The starting design is an antibody Fv modelled against the bacterial transcriptional regulator SlyA, where it sits on a largely helical surface.

Target: MTIETNLEKMERLTSKVWRSYNKEDPLGHLSFNEYDYLKAIQSSAEPIRLTDLAKELEVSKPSATNMVKRLERKGLVKRLSCTEDARSKRVTLTEKSRLPLASEAEIYSVVADKLRIHLNEQEFALLDTLLTKALR

Starting design: VH: EVQLVQSGAEVKKPGASVKVSCKASGYATNAFRFHWVRQAPGQGLEWIGGITPYVGAAIYRRKFQGRVTMTADTSTSTVYMELSSLRSEDTAVYYCARIFFYAFIYWGQGTLVTVSS VL: DVQVTQSPSSLSASVGDRVTITCRSSQSLLTSNNINLLSWYLHKPGKAPQLLIYEGAYRRSGVPDRFSGSGSGTDFTLTISSLQPEDFATYYCMQTYSVRLTFGQGTKVEIK

Folding the sequences together gives this model.
């Protein structure tokens, strides 16, 4: 059994879990660009400034503003105003977008549970350590 | 909408076993993880264990290891918890719950299990 | 195993009061993706527990604005900005960082 074969098995399991998960996906009709915006907003611990979002995605501020307006019309994000500067807006996800995005993380939790079936706690911790080292 | 419907109340004698069911309705997928939580009278919430039906993996609180078995029937979207060697301390309301956002968003209605002689 | 400890164990307050409940974890609950794996629940006798706050700070849909969560890593706070009569309940934090989940011991909120 080679590591290449094991990687293929993991990818196939992940794909099967993904298919069983996404029967009604409100994000299923988004472009890659729209999806990238949601992921960038999700990765911020706090509501992200439009300027910081544009910088993170390497796009102009007008482009980021236009996309955020589109996503807001779809009910996927919400703009928050600063009382001291109305042009300094922040963006956060709505629950409508956070639920499907959280489902992706759950898919990897299911795959991780498959690995735990046949490993004791020490073996699983070692596997995680080795993967962390190898994937730096 | 997603609902979790549990089996009805049970009265058991010490030493017996009880098997509580939890059926997911509204969406018949087993990609999520299901957990069991109980509350004995005058006590806090206590996590018992969880099951991931798609792969058949179960993890139990160490206190229950050896007395609890969690299983799933993926064709009916139903999960089960069986607790054996019942004692009076096992008298509690037993909840199933479904994890989402790493939190319990959906809960069953609860199943009262009474252990008395 | 990851332990979470709530403070206080109980409190009495009047309608309109600001209430704070703390939850301290034996280890950090912050993931490498900056997600705090702590949630807050309300539980009333005869009803299933109800999720209030997930990921440390995000309010579940339908939960009133008076409920807020804050904190990160090992220290978390649930705040009720203006206590209402329906907020009589026991409140629990729960960590989901470990595969074995843990609830705090609970905080009973009683109205004077």

All structures and binding effects described here are computed and would need experiments to confirm them. H: and L: mark heavy- and light-chain residues, target residues carry no prefix, and numbering is sequential along each chain.

CDR-H1 lies against Y21 and E24, CDR-H2 covers V17 and the stretch from V110 to I117, and CDR-H3 rests along L99 to A105. Salt bridges join H:R33 to D113, L:E55 to R98, L:R60 to E95, and both H:R62 and L:R100 to E121. This design is the initial baseline.

The first mutant combines H:T52H, H:V55M and H:F100R. In the baseline, H:T52 touches V110 and hydrogen-bonds to D113, H:V55 lies against D113, K114 and I117, and H:F100 meets S103. The combination appears to impair predicted binding severely. No reliable pose emerges, so crowding by the larger CDR-H2 side chains is only a possible cause.

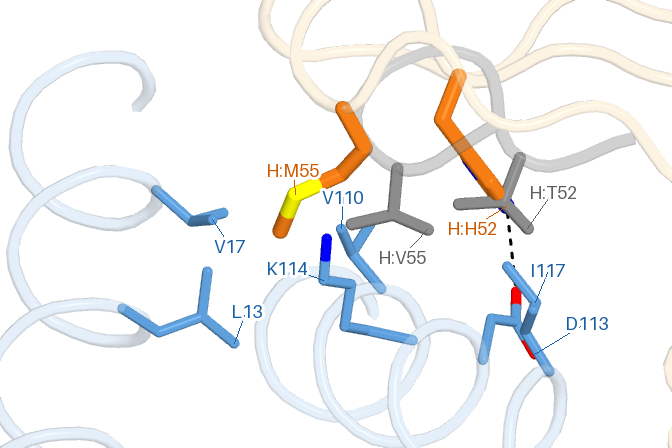
H:V55M and H:T52H are shown near V110, D113, K114 and I117, with old side chains gray, new ones orange and target residues blue. Only one of the repeated predictions is pictured each time, with dashes for its possible hydrogen bonds; the description keeps to bonds found in a majority of the models.

The next mutant carries H:R33Y, H:Y102M and L:Y54E. H:R33 pairs with D113, H:Y102 rests on A105, and framework residue L:Y54 grazes E95 and R98. Predicted binding is greatly diminished. The Fv cannot be placed with confidence; losing the charge opposite D113 may contribute, although the mutations are not separated.

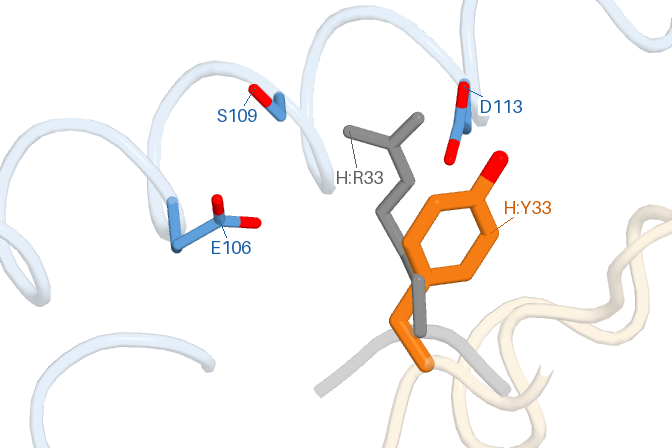
H:R33Y is overlaid on the baseline pose beside E106, S109 and D113.

Here H:R33D, L:R60L and L:R100Y are examined, replacing arginines that pair with D113, E95 and E121, respectively. Computed binding is sharply diminished by them. The pose is uncertain, but the likely cost is charge complementarity: the acidic surface loses positive partners, and an aspartate could repel D113.

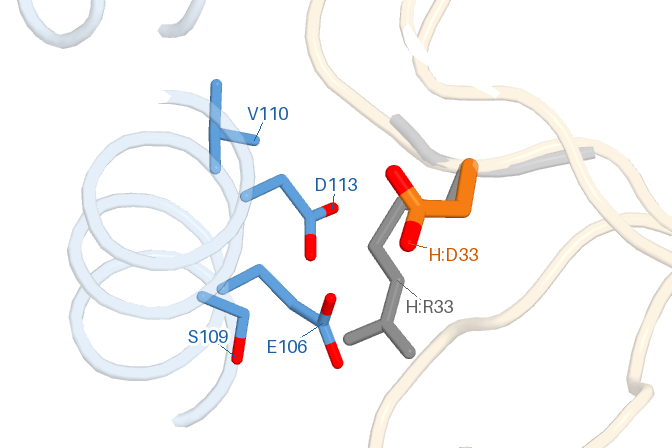
H:R33D is overlaid on the baseline pose beside E106, S109, V110 and D113.

H:F101Q, L:N34L and L:E55W are made together. H:F101 in CDR-H3 contacts L99 and A102, L:N34 in CDR-L1 brushes A45, and L:E55 in CDR-L2 pairs with R98. The set appears to have little effect on modelled binding. The glutamine keeps L99, hydrogen-bonds to S103 and makes a backbone hydrogen bond with E106. The tryptophan covers R98, L99 and A102, while the leucine only skims R98. These gains may be offset by losses, including the salt bridges to R98 and E95.

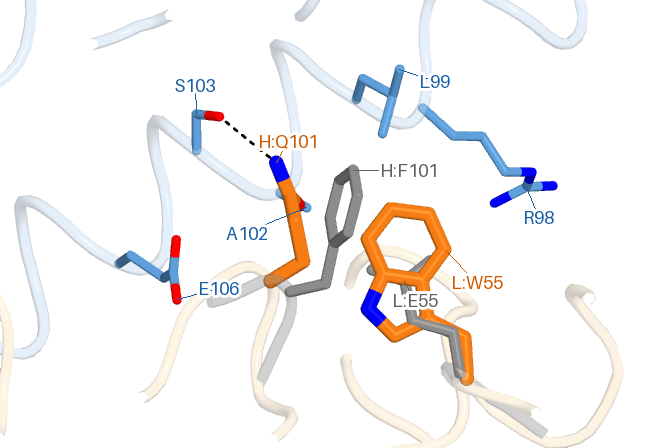
H:F101Q and L:E55W are shown with R98, L99, A102, S103 and E106, with the old binder overlaid on the new pose.

Another mutant joins H:Y54F, H:F101L and L:Y58R. H:Y54 in CDR-H2 contacts V17 and V110, H:F101 contacts L99 and A102, and L:Y58 in CDR-L2 lies along R98. Predicted binding is essentially preserved. The new phenylalanine adds K16 and S20, and the leucine keeps the old contacts. The arginine puts a positive charge beside R98 and the L:R60 salt bridge is lost, which could cancel any packing gain.

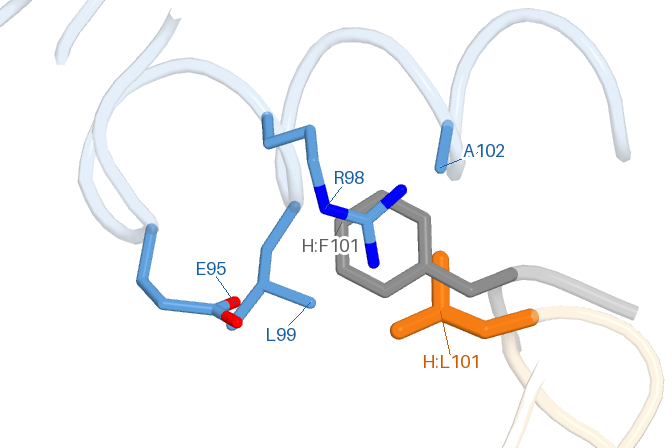
H:F101L is shown among E95, R98, L99 and A102.

Here L:S61T is examined, at a CDR-L2 serine that makes a backbone hydrogen bond with E95. Computed binding is largely unaffected by it. Threonine retains that bond and adds another to E95, which may be worth little in competition with water. The starting design remains the baseline.

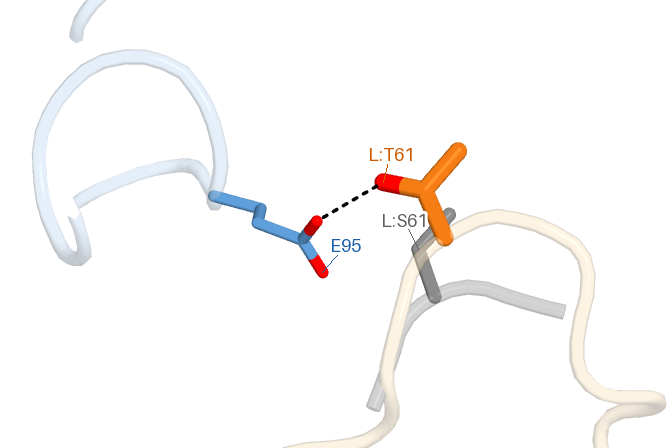
L:S61T is shown beside E95.

H:A31L replaces a CDR-H1 alanine that only just reaches S20 and V110. It appears to improve predicted binding, and the mutant becomes the baseline. Leucine settles against V17 and Y21, probably burying nonpolar surface beyond the reach of a methyl group. Nearby, H:A28 gains a backbone hydrogen bond with E24 and H:F32 gains S103 and V110, although L:E55 loses its salt bridge to R98.

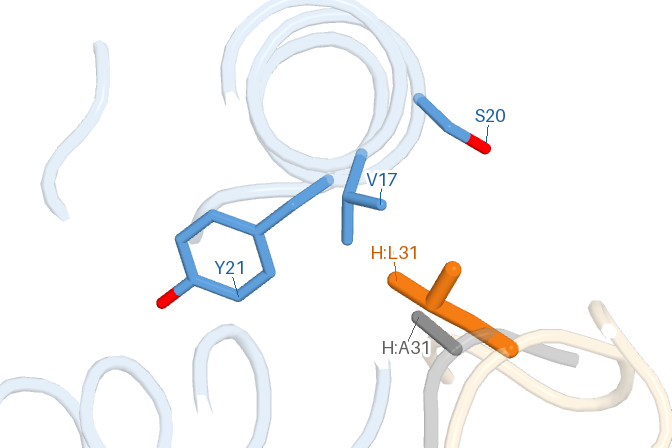
H:A31L is shown with V17, S20 and Y21.

Mutant H:V55R alters the CDR-H2 valine lying against D113, K114 and I117. Modelled binding is greatly diminished, and no dependable pose is obtained. Although arginine could in principle pair with D113, it may be too long for this site or be repelled by K114.

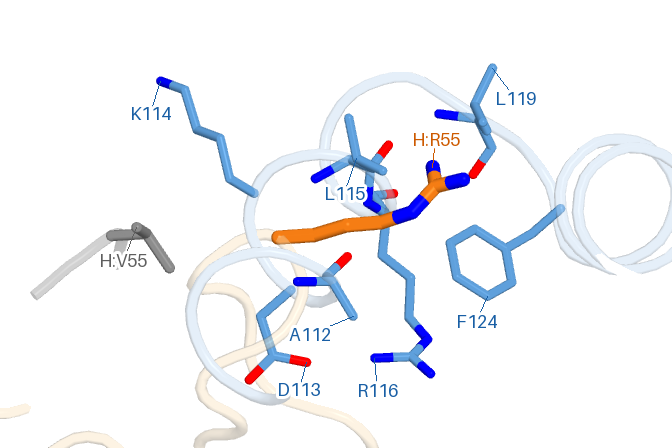
H:V55R is overlaid on the baseline pose near D113, K114 and R116.

Here H:F101E, L:Y54T and L:R100N are examined. H:F101 now contacts E95, R98, L99 and A102, L:Y54 grazes E95 and R98, and L:R100 in CDR-L3 pairs with E121. Predicted binding is about unchanged, and the mutations are not kept. The glutamate forms a salt bridge with R98 and touches A102, the threonine has no lasting contact, and the asparagine scarcely reaches E121. The new ion pair may compensate for the lost one.

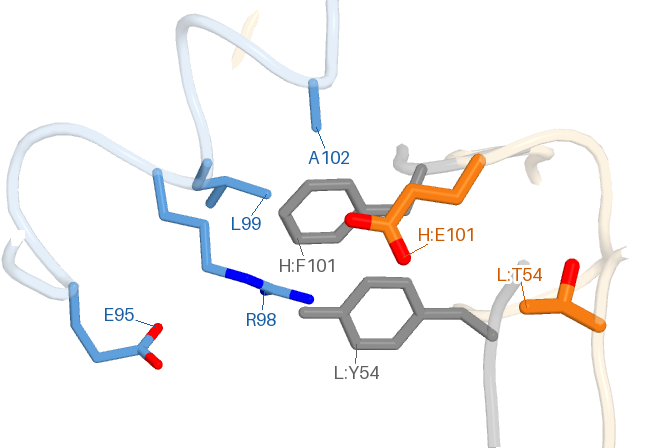
H:F101E and L:Y54T are shown with E95, R98, L99 and A102.

H:F34I, H:F100G and L:T96S are introduced together. H:F100 in CDR-H3 rests on L99 in this baseline, whereas H:F34 in CDR-H1 and L:T96 in CDR-L3 make no persistent target contact. The set appears to improve computed binding and is carried forward. Glycine hardly touches L99, and the other two positions stay off the target. Elsewhere, H:I99 gains E106, L:N34 gains A45 and L:Y54 hydrogen-bonds to E95, while H:F32 loses S103 and H:F101 loses A102. Removing the ring may let the loops resettle, but no single mutation can be credited.

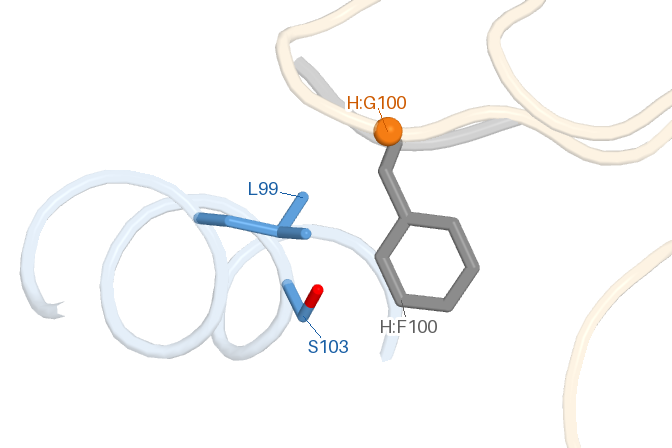
H:F100G is shown beside L99 and S103.

Mutant H:F101L changes only the CDR-H3 phenylalanine, which now lies against E95, R98 and L99. Predicted binding is enhanced, and the mutant becomes the baseline. Leucine touches the same residues, while H:F32 regains S103 and H:L31 loses V17, so the contacts do not clearly explain the gain. The earlier mutant containing H:F101L was neutral, which suggests that its accompanying mutations or different background mattered.

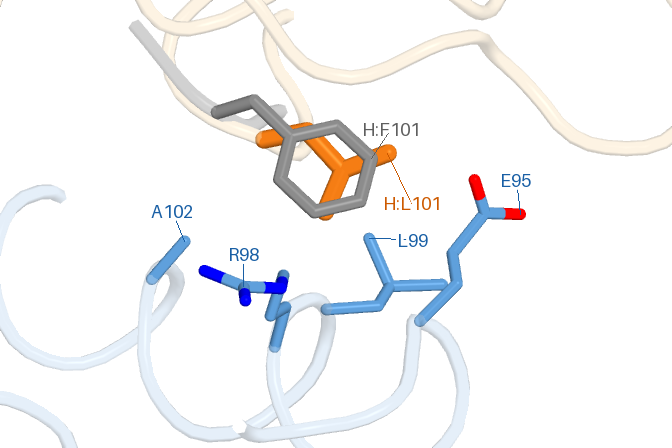
H:F101L is shown with E95, R98, L99 and A102.

Here H:I105L is examined, at a CDR-H3 position now in only marginal contact with L99. Modelled binding is essentially unaffected by it, and the baseline stands. Leucine is just as peripheral, consistent with an exchange of similar side chains at the interface edge.

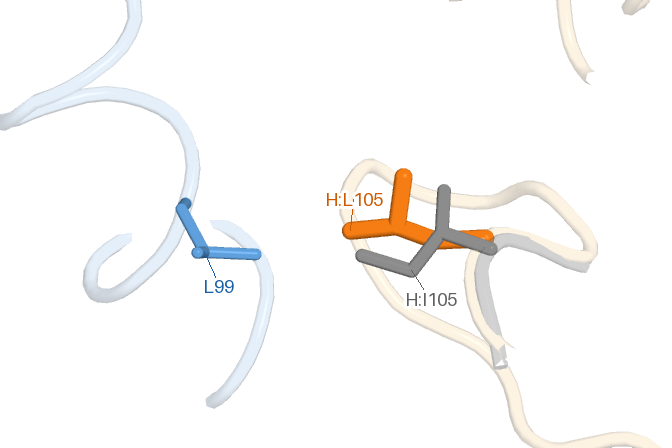
H:I105L is shown beside L99.

L:S96T restores the original residue at a CDR-L3 position with no stable target contact. It appears to have no appreciable effect on predicted binding, and serine is retained. Threonine also stays off the target, so the earlier joint gain probably comes from H:F34I, H:F100G or both.

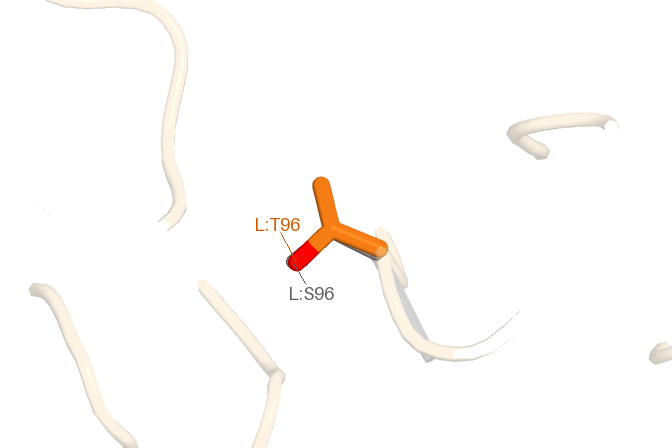
L:S96T is shown with no target residue close enough to draw.

Mutant L:R60K replaces the CDR-L2 arginine that lies against E95 and forms a salt bridge with it. Computed binding is preserved, and the baseline is unchanged. Lysine keeps both interactions, suggesting that either positive side chain serves. L:S61 gains a hydrogen bond to E95 as L:Y54 loses one.

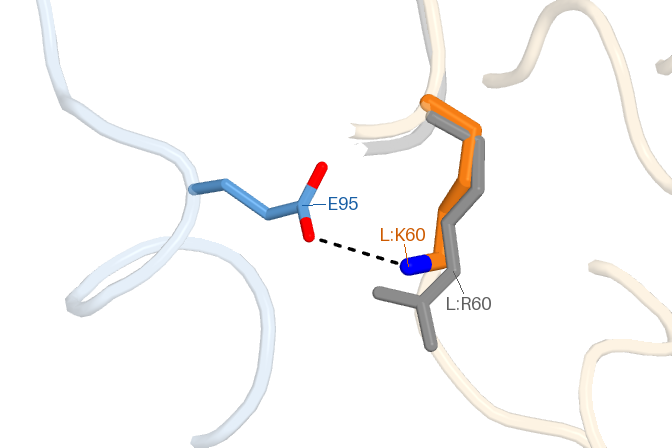
L:R60K is shown beside E95.

The best design of the series carries H:A31L, H:F34I, H:F100G, H:F101L and L:T96S. It is predicted to bind far better than the start, and its interface is modelled with confidence.

Final design: VH: EVQLVQSGAEVKKPGASVKVSCKASGYATNLFRIHWVRQAPGQGLEWIGGITPYVGAAIYRRKFQGRVTMTADTSTSTVYMELSSLRSEDTAVYYCARIGLYAFIYWGQGTLVTVSS VL: DVQVTQSPSSLSASVGDRVTITCRSSQSLLTSNNINLLSWYLHKPGKAPQLLIYEGAYRRSGVPDRFSGSGSGTDFTLTISSLQPEDFATYYCMQSYSVRLTFGQGTKVEIK

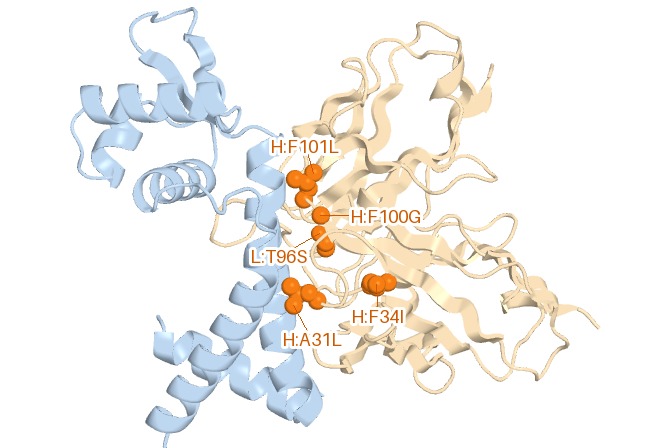
The final complex is shown with the target pale blue, the binder pale orange and side chains that differ from the start as orange spheres.

Against SlyA, the predictions favor nonpolar and aromatic side chains along the helices. Leucine at H:31 covers S20 and Y21, supported by H:Y27 and H:F32, while H:Y54 spans V17 and V110 and H:Y102 covers A102 and A105. With glycine at H:100 and isoleucine at H:34, leucine is preferred to phenylalanine at H:101, although glutamine and glutamate are tolerated there in earlier combinations. Beside D113, the favored designs keep the compact H:T52 and H:V55.

The predictions also favor positive partners for the target's acidic residues: H:R33 for D113, arginine or lysine at L:60 for E95, and H:R62 and L:R100 for E121. Not every salt bridge is required, since those of L:E55, L:R60 and L:R100 each disappear in a mutant with no predicted net cost. Conservative changes at H:105, L:61 and L:96 offer little. The changes to avoid are arginine at H:55 and, on the evidence of combined mutants only, other bulky residues at H:52 and H:55 or removal of the positive charge at H:33.